# Single swaps in a minibinder against a HigB family toxin

The target is a type II toxin-antitoxin system HigB family toxin from Poribacteria bacterium.

Target sequence: MRIDRENELAKFAERHPNTRASLNHWAQLMREGSFKSIIELREAFGRVAPVKVRPKRFNRDSITLTVFNISGNDARLIAVVHYAKQVVIIDQVLTHDEYDTGNWRK

Starting binder sequence: SPQIAEMESGKLTDDQLETTFEVIETAIEELMEQSDDPKLPRMRKKAIKGYKKYKGDPKKLGKFLAEQWKAVLEWEKNN

Co-folded model of the target and the binder:
């Protein structure tokens, strides 16, 4: 799959060097793979969860974010996955503490 | 699978059960984008109804969700 906003991985790895190898591995698997559903993502990446977000109201403008666990609990990679187009757009990479605030849902 | 055993354990929190349901519903919706098989809308409807019915009973809900996940995996294996 094609990765958009891939530079977000390097930015996070500069702040958190212990995650760099795992983020690079995630990027390699994502580039080399053709994932058709969250089932296939979970087979390749393990703990992957969808989260529906609705910025102001419950309507058709809601979007599904896909959350990947990186280096156990060291990082959360949040992306929009377009399975039909085979594109993954990186939204954010967060520490466990940043993820737990829930601000990424807004 | 280890995921199915965990669902059936009765030890998942309400948040973990909600995440499990969302994985199942999303998987079915993604399969529906790729197939016109009428089994898929029926599986989605059943998952939603059962989630509402068993919400508040972690052991029954976990067992129900494990059954739905098995059905999704079986469908994907055969299609």
């Amino acid at each position: 799959m094609r990765i958009d906003r891939e530079n977000e991985l390097a930015k996070f790895a500069e702040r958190h060097p212990n995650t760099r190898a795992s983020l690079n591995h995630w990027a390699q698997l994502m580039r080399e793979g053709s994932f058709k559903s969250i089932i296939e993502l979970r087979e390749a990446f393990g703990r992957v969860a969808p989260v529906k977000v609705r910025p102001k109201r419950f309507n058709r403008d809601s979007i599904t974010l896909t959350v990947f666990n990186i280096s156990g609990n060291d990082a959360r990679l949040i992306a929009v996955v377009h399975y039909a187009k085979q594109v993954v757009i990186i939204d954010q990479v967060l520490t466990h503490d940043e993820y737990d605030t829930g601000n990424w849902r807004k | 699978s280890p995921q199915i055993a965990e669902m059936e354990s009765g030890k998942l929190t309400d948040d973990q059960l909600e995440t499990t349901f969302e994985v199942i519903e999303t998987a079915i919706e993604e399969l529906m984008e790729q197939s016109d098989d009428p089994k898929l809308p029926r599986m989605r409807k059943k998952a939603i109804k059962g989630y509402k019915k068993y919400k508040g009973d972690p052991k029954k809900l976990g067992k129900f969700l494990a059954e739905q996940w098995k059905a999704v995996l079986e469908w994907e294996k055969n299609n």

All structures and effects on binding described here are computed with a model, not measured.

## 1. Ala27Gln

Ala27Gln, in helix 2 of the binder, lowers predicted affinity relative to the starting design. Neither design is placed reliably on the target, so contacts cannot explain the difference. The starting design remains the current lead.

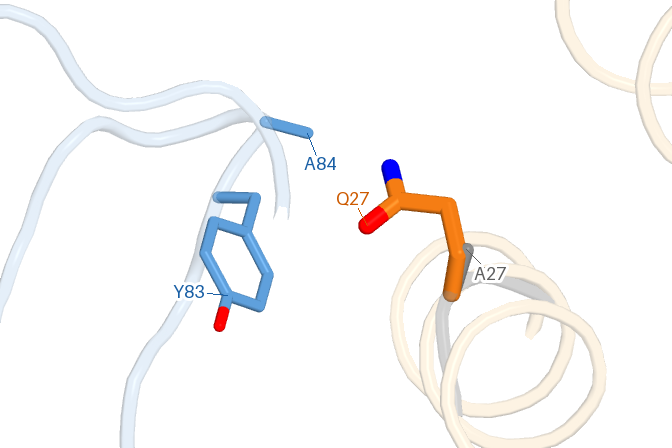
Ala27Gln, with the old binder laid onto the new pose, showing the old side chain in gray, the new one in orange and target Tyr83 and Ala84 in blue. These views use one predicted model apiece and draw its polar contacts as dashes; the text counts only contacts that most of the models share.

## 2. Gln34Phe

With Gln34Phe, farther along helix 2, predicted affinity falls. The swap replaces a polar amide with an aromatic ring, but the binding mode is uncertain both before and after, and no particular interaction can be blamed.

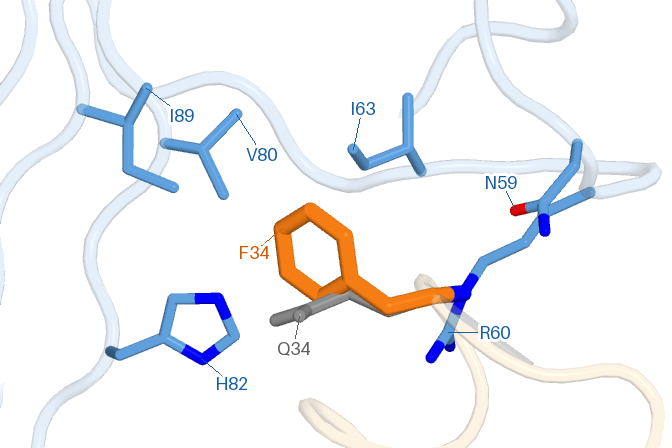
Gln34Phe with target Asn59, Arg60, Ile63, Val80, His82 and Ile89, the old binder overlaid on the new pose.

## 3. Ala27Val

Ala27Val reduces predicted affinity. Valine adds a branched hydrophobic group and generally suits a helix less well than alanine. Either property could matter, although without a dependable pose for either design the cause stays open.

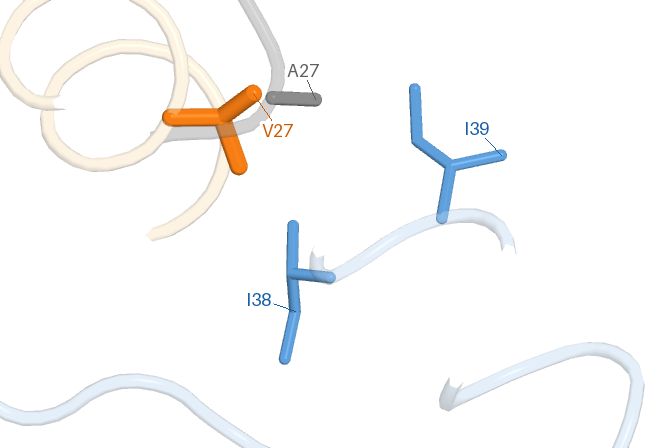
Ala27Val with target Ile38 and Ile39.

## 4. Glu30Arg

Glu30Arg reverses a charge on helix 2, and predicted affinity drops. This variant also lacks a well-defined position on the target, leaving no contacts to interpret. The starting design is still the current lead.

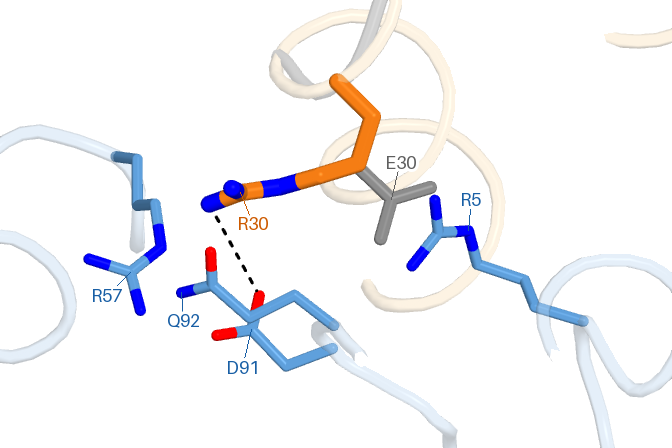
Glu30Arg with target Arg5, Arg57, Asp91 and Gln92, the old binder overlaid on the new pose.

## 5. Glu76Gln

Glu76Gln, in helix 4, raises predicted affinity, and the variant becomes the current lead. The previously uncertain complex now has a confidently modelled arrangement, in which binder Gln76 rests against target Ile39.

Glutamine keeps roughly the shape of glutamate while removing its negative charge. The target helix carrying Ile39 also carries Glu40 and Glu43, so a plausible inference is that a neutral side chain approaches this acidic surface more easily.

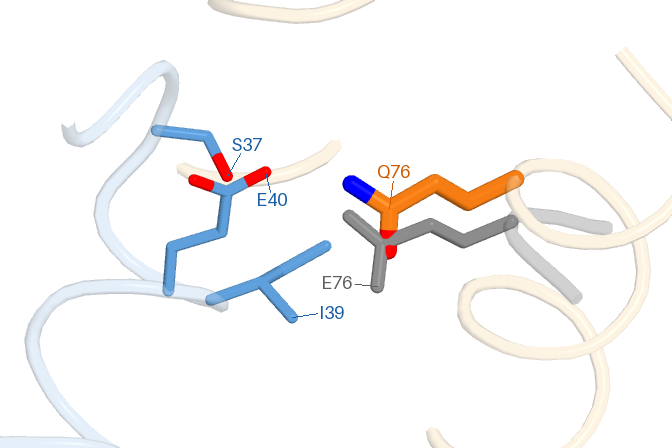
Glu76Gln with target Ser37, Ile39 and Glu40.

## 6. Glu30Leu

Glu30Leu causes a large fall in predicted affinity. In the current lead, binder Glu30 lies against target Ser37, Ile38 and Tyr83 and forms a hydrogen bond to the Ile38 backbone. With leucine, the binder no longer docks reliably.

Target Ile38 sits at the start of a helix, where backbone NH groups often need an outside partner. A carboxylate can accept such a bond and a leucine side chain cannot, which probably contributes to the loss.

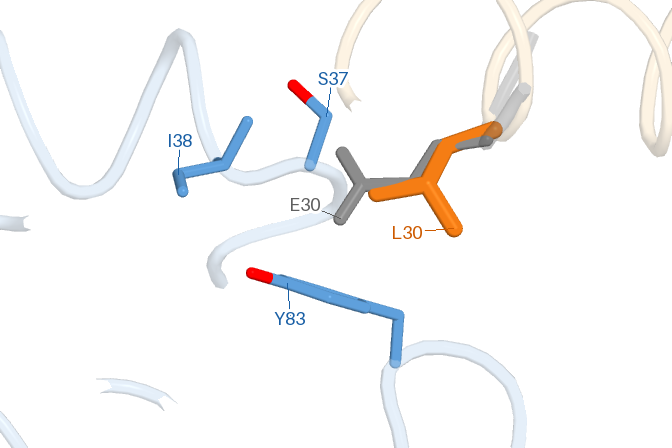
Glu30Leu with target Ser37, Ile38 and Tyr83.

## 7. Val23Gly

After Val23Gly, in helix 2, predicted affinity falls sharply. Binder Val23 contacts target Arg42 and Pro50, whereas the glycine variant has no trustworthy pose. Glycine removes the nonpolar surface that meets the proline ring and the long arginine side chain, and it also tends to destabilize helices. Both effects may contribute.

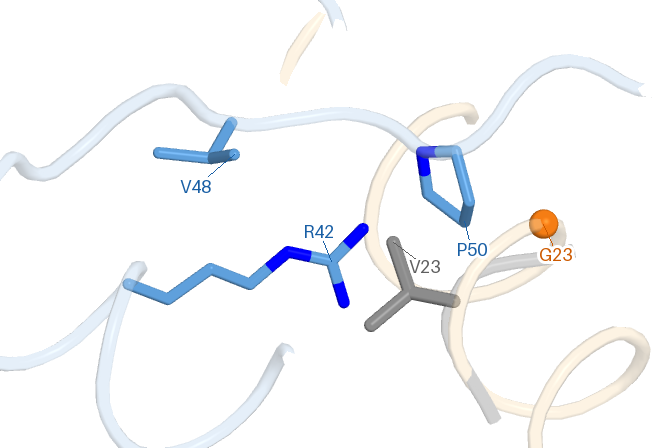
Val23Gly with target Arg42, Val48 and Pro50.

## 8. Gln3His

Gln3His, in helix 1, produces a large rise in predicted affinity and joins Glu76Gln in the current lead. Binder Gln3 forms a hydrogen bond with target Arg42. His3 bonds to the backbone of that residue and lies against target Arg42, Glu43 and Gly46.

Elsewhere, binder Ser1 gains a hydrogen bond to target Glu43, while binder Thr26 and Leu31 gain contact with target Ile38 and Lys36, respectively. The salt bridge from binder Glu29 to target Lys52 disappears, as do the contacts of binder Glu30 with target Ser37 and binder Gln76 with target Ile39. In this sequence context, the imidazole ring may help seat helix 1 by combining hydrogen bonding with a flat packing surface, although the benefit could be spread across the adjusted interface.

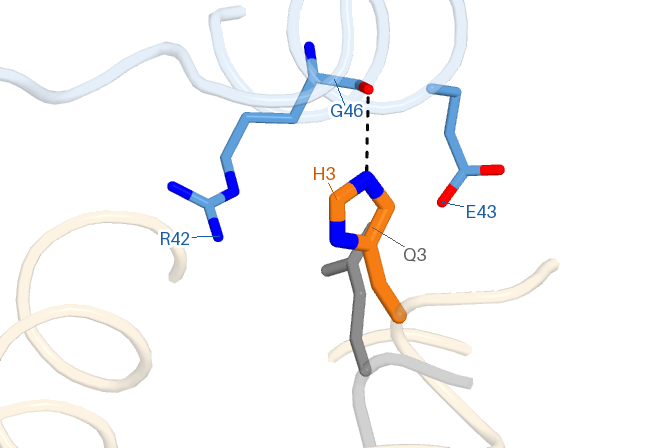
Gln3His with target Arg42, Glu43 and Gly46.

## 9. Glu22Asp

Glu22Asp shortens an acidic side chain in helix 2, and predicted affinity drops steeply. Both residues only graze target Pro50, so the contacts do not account for the result. The weaker helix-forming tendency of aspartate is one possible factor.

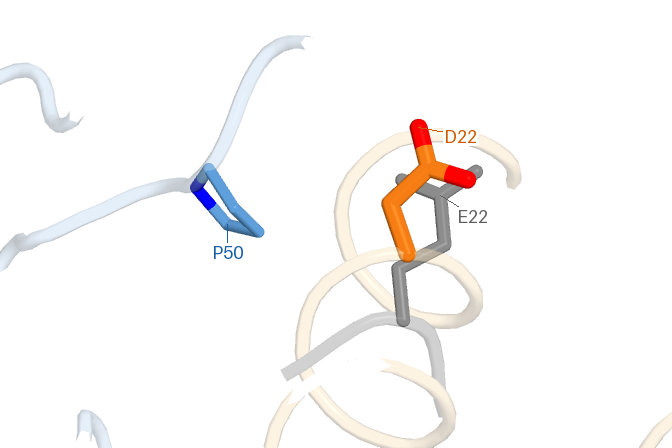
Glu22Asp with target Pro50.

## 10. Ala27Leu

Ala27Leu greatly lowers predicted affinity. The methyl group of binder Ala27 sits against target Ile39 in the current lead, and the leucine variant cannot be placed with confidence. Glutamine and valine are also unfavorable here in the starting design. Together, these swaps suggest that helix 2 approaches the target too closely to admit a larger side chain, even a hydrophobic one.

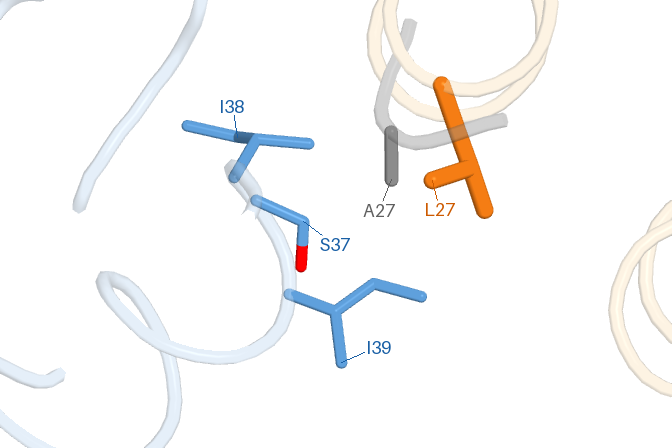
Ala27Leu with target Ser37, Ile38 and Ile39.

## 11. Gln76Arg

With Gln76Arg, predicted affinity falls. In the current lead, binder Gln76 forms hydrogen bonds with target Ser37 and Glu40, leans on Glu40, and bonds through its own backbone to target Lys36. Arg76 instead contacts target Ile39, and the binder shifts.

The salt bridge from binder Glu29 to target Lys52 returns, along with the contact between binder Glu30 and target Ser37. However, binder Ser1 and His3 lose their interactions with target Glu43, and His3 loses its bond to the target Arg42 backbone. Since glutamine outperforms both glutamate and arginine, the site appears to suit a neutral amide better than either charge.

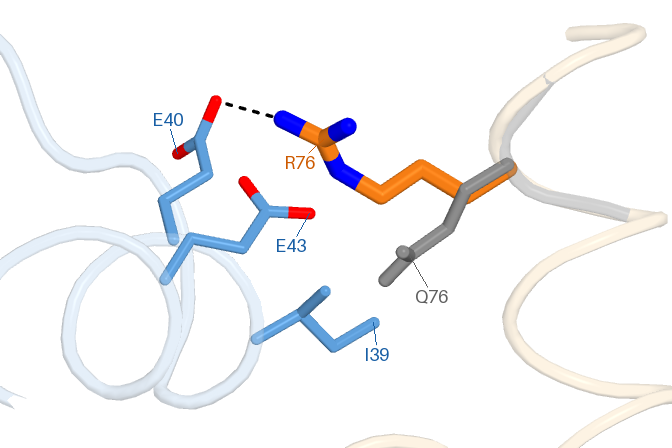
Gln76Arg with target Ile39, Glu40 and Glu43, the old binder overlaid on the new pose.

## 12. Glu30Tyr

Glu30Tyr brings a steep decline in predicted affinity. Binder Glu30 bonds to the target Ile38 backbone and contacts target Ile38 and Tyr83, whereas the tyrosine variant has no settled binding mode. Tyrosine can form hydrogen bonds, but its bulky, rigid ring probably cannot put an oxygen where the glutamate does.

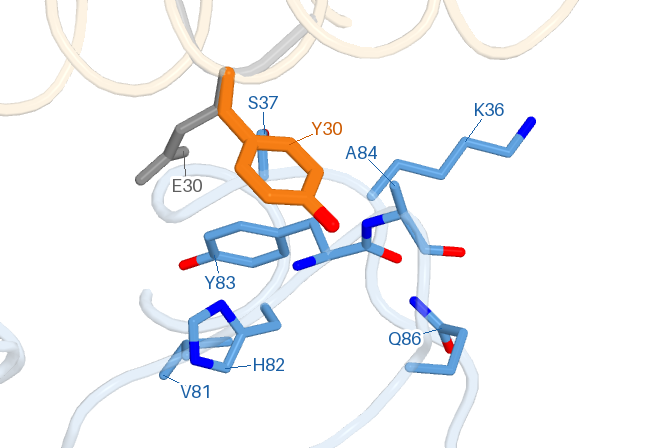
Glu30Tyr laid onto the earlier design's pose, with target residues including Lys36, Ser37, Tyr83 and Ala84.

## 13. Glu30Gln

Glu30Gln lowers predicted affinity. Binder Gln30 keeps the bond to the target Ile38 backbone and the contacts with target Ile38 and Tyr83, and it also touches target Ser37. Binder Glu29 regains its salt bridge with target Lys52, and binder Gln76 again meets target Ile39. Meanwhile, binder Ser1 and His3 disengage from target Glu43, and His3 no longer bonds to the target Arg42 backbone.

The penalty is smaller than for leucine or tyrosine, consistent with glutamine preserving the shape and hydrogen bond of glutamate. The remaining gap suggests that a negative charge is useful at the start of the target helix. Glu30 stays in the current lead.

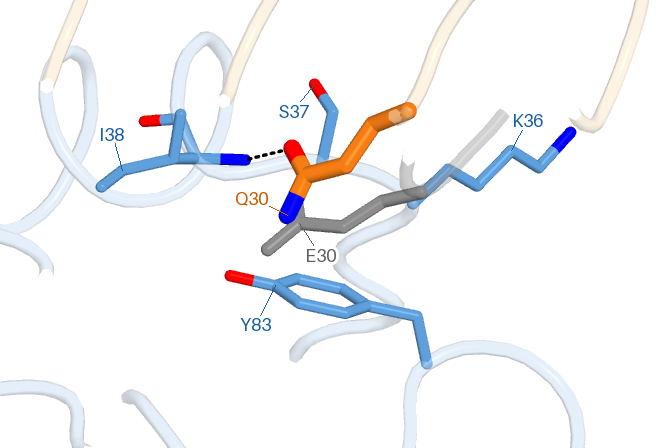
Glu30Gln with target Lys36, Ser37, Ile38 and Tyr83.

## 14. Trp69Tyr

With Trp69Tyr, in helix 4, predicted affinity rises, and the swap is carried forward alongside Gln3His/Glu76Gln. Binder Trp69 contacts target Ile39 and Arg42 and forms a hydrogen bond with target Glu43. Tyr69 keeps that bond and the Ile39 contact, but lies against Glu43 in place of Arg42.

Binder His3 gains hydrogen bonds to target Arg42 and the Gly46 backbone while losing contact with target Glu43. Binder Gln76 loses its backbone bond to target Lys36. The smaller aromatic ring may fit the target helix better while still offering a donor to its carboxylate.

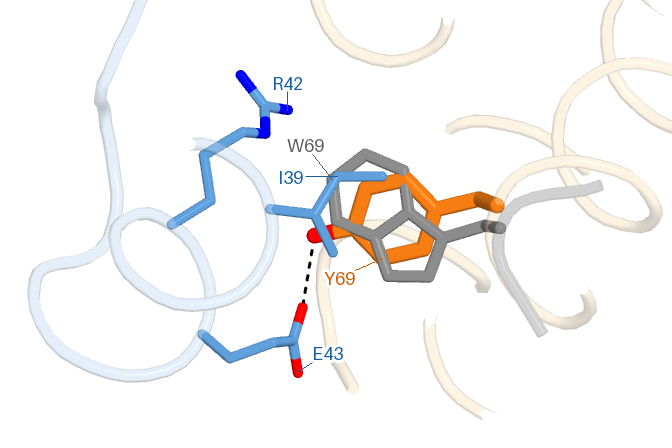
Trp69Tyr with target Ile39, Arg42 and Glu43.

## 15. Glu29Asp

Glu29Asp, in helix 2, leaves predicted affinity about the same and is not carried forward. Binder Glu29 only brushes target Lys52, and Asp29 has no consistent target partner, so little seems to be at stake. This agrees with earlier variants, in which a salt bridge to target Lys52 does not track with higher predicted affinity.

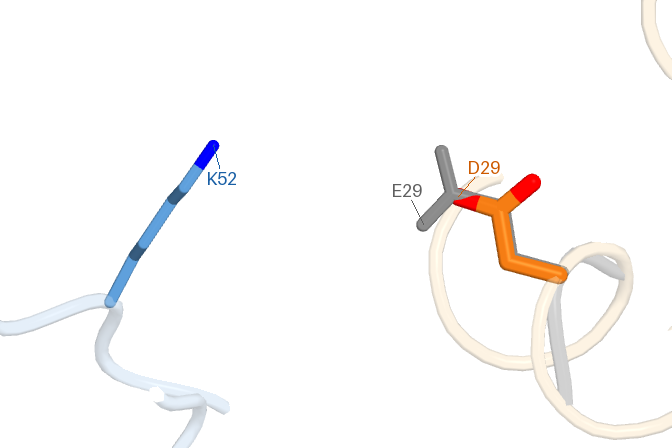
Glu29Asp with target Lys52.

## 16. His3Gln

His3Gln restores the starting residue, and predicted affinity is essentially unchanged. Binder His3 contacts target Arg42 and Gly46, bonds to the backbone of both and forms a further hydrogen bond with Arg42. Gln3 merely rests against target Arg42.

The contacts do not explain why this loss costs so little, given the large predicted gain from Gln3His earlier. The background now contains binder Tyr69, which may make the interface less dependent on position 3. The current lead keeps His3.

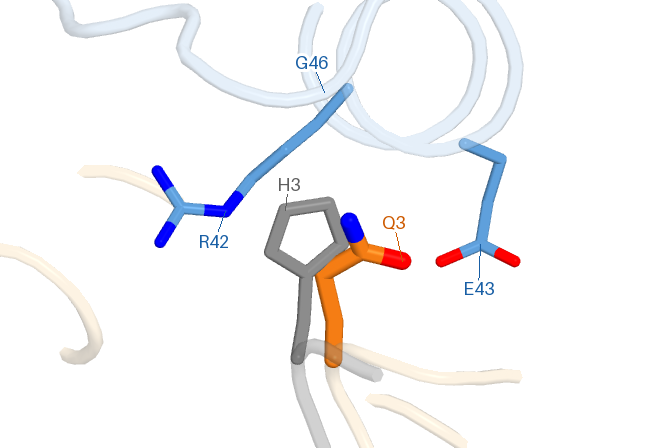
His3Gln with target Arg42, Glu43 and Gly46.

## Final design and target preferences

The best design is variant 14, carrying Gln3His/Trp69Tyr/Glu76Gln. Its predicted affinity is far above that of the starting design, and its interface is modelled with confidence.

Final binder sequence: SPHIAEMESGKLTDDQLETTFEVIETAIEELMEQSDDPKLPRMRKKAIKGYKKYKGDPKKLGKFLAEQYKAVLEWQKNN

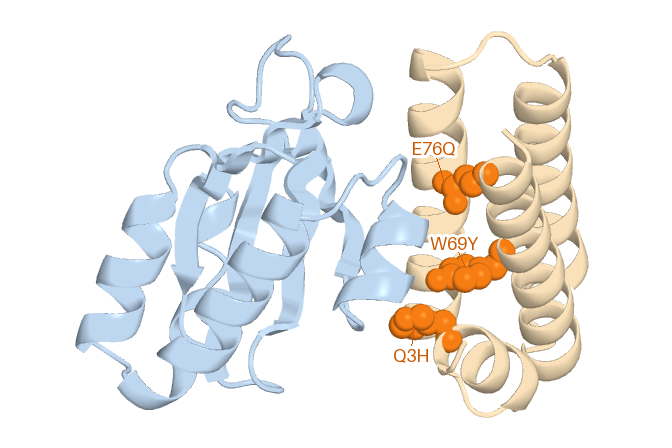
The whole final complex, with the target in pale blue, the binder in pale orange and the Gln3His/Trp69Tyr/Glu76Gln side chains as orange spheres.

The predictions favor a binder that fits closely around the target stretch from Lys36 to Gly46, with further support at target Pro50 and Tyr83. On binder helix 2, they favor valine at 23 against target Arg42 and Pro50, a small alanine at 27 against target Ile39, and glutamate at 30 to accept a hydrogen bond from the target Ile38 backbone. Binder Ser1, Thr26, Leu31, Val72 and Leu73 also contact the target, but their preferences are untested. Binder Gln34 bonds to the target Lys36 backbone, a role that a phenylalanine side chain could not fill.

On binder helix 4, the predictions favor tyrosine over tryptophan at 69, where it meets target Ile39 and Glu43, and a neutral amide at 76 beside target Ser37 and Glu40. Histidine at binder position 3 is strongly favored alongside Trp69, while glutamine does about as well alongside Tyr69.

The binder swaps to avoid, on these predictions, are glycine at 23, larger side chains at 27, replacement of glutamate at 30 and either charge at 76. Aspartate is tolerated at 29 but strongly disfavored at 22, so a marginal contact does not by itself mark a position as free to change.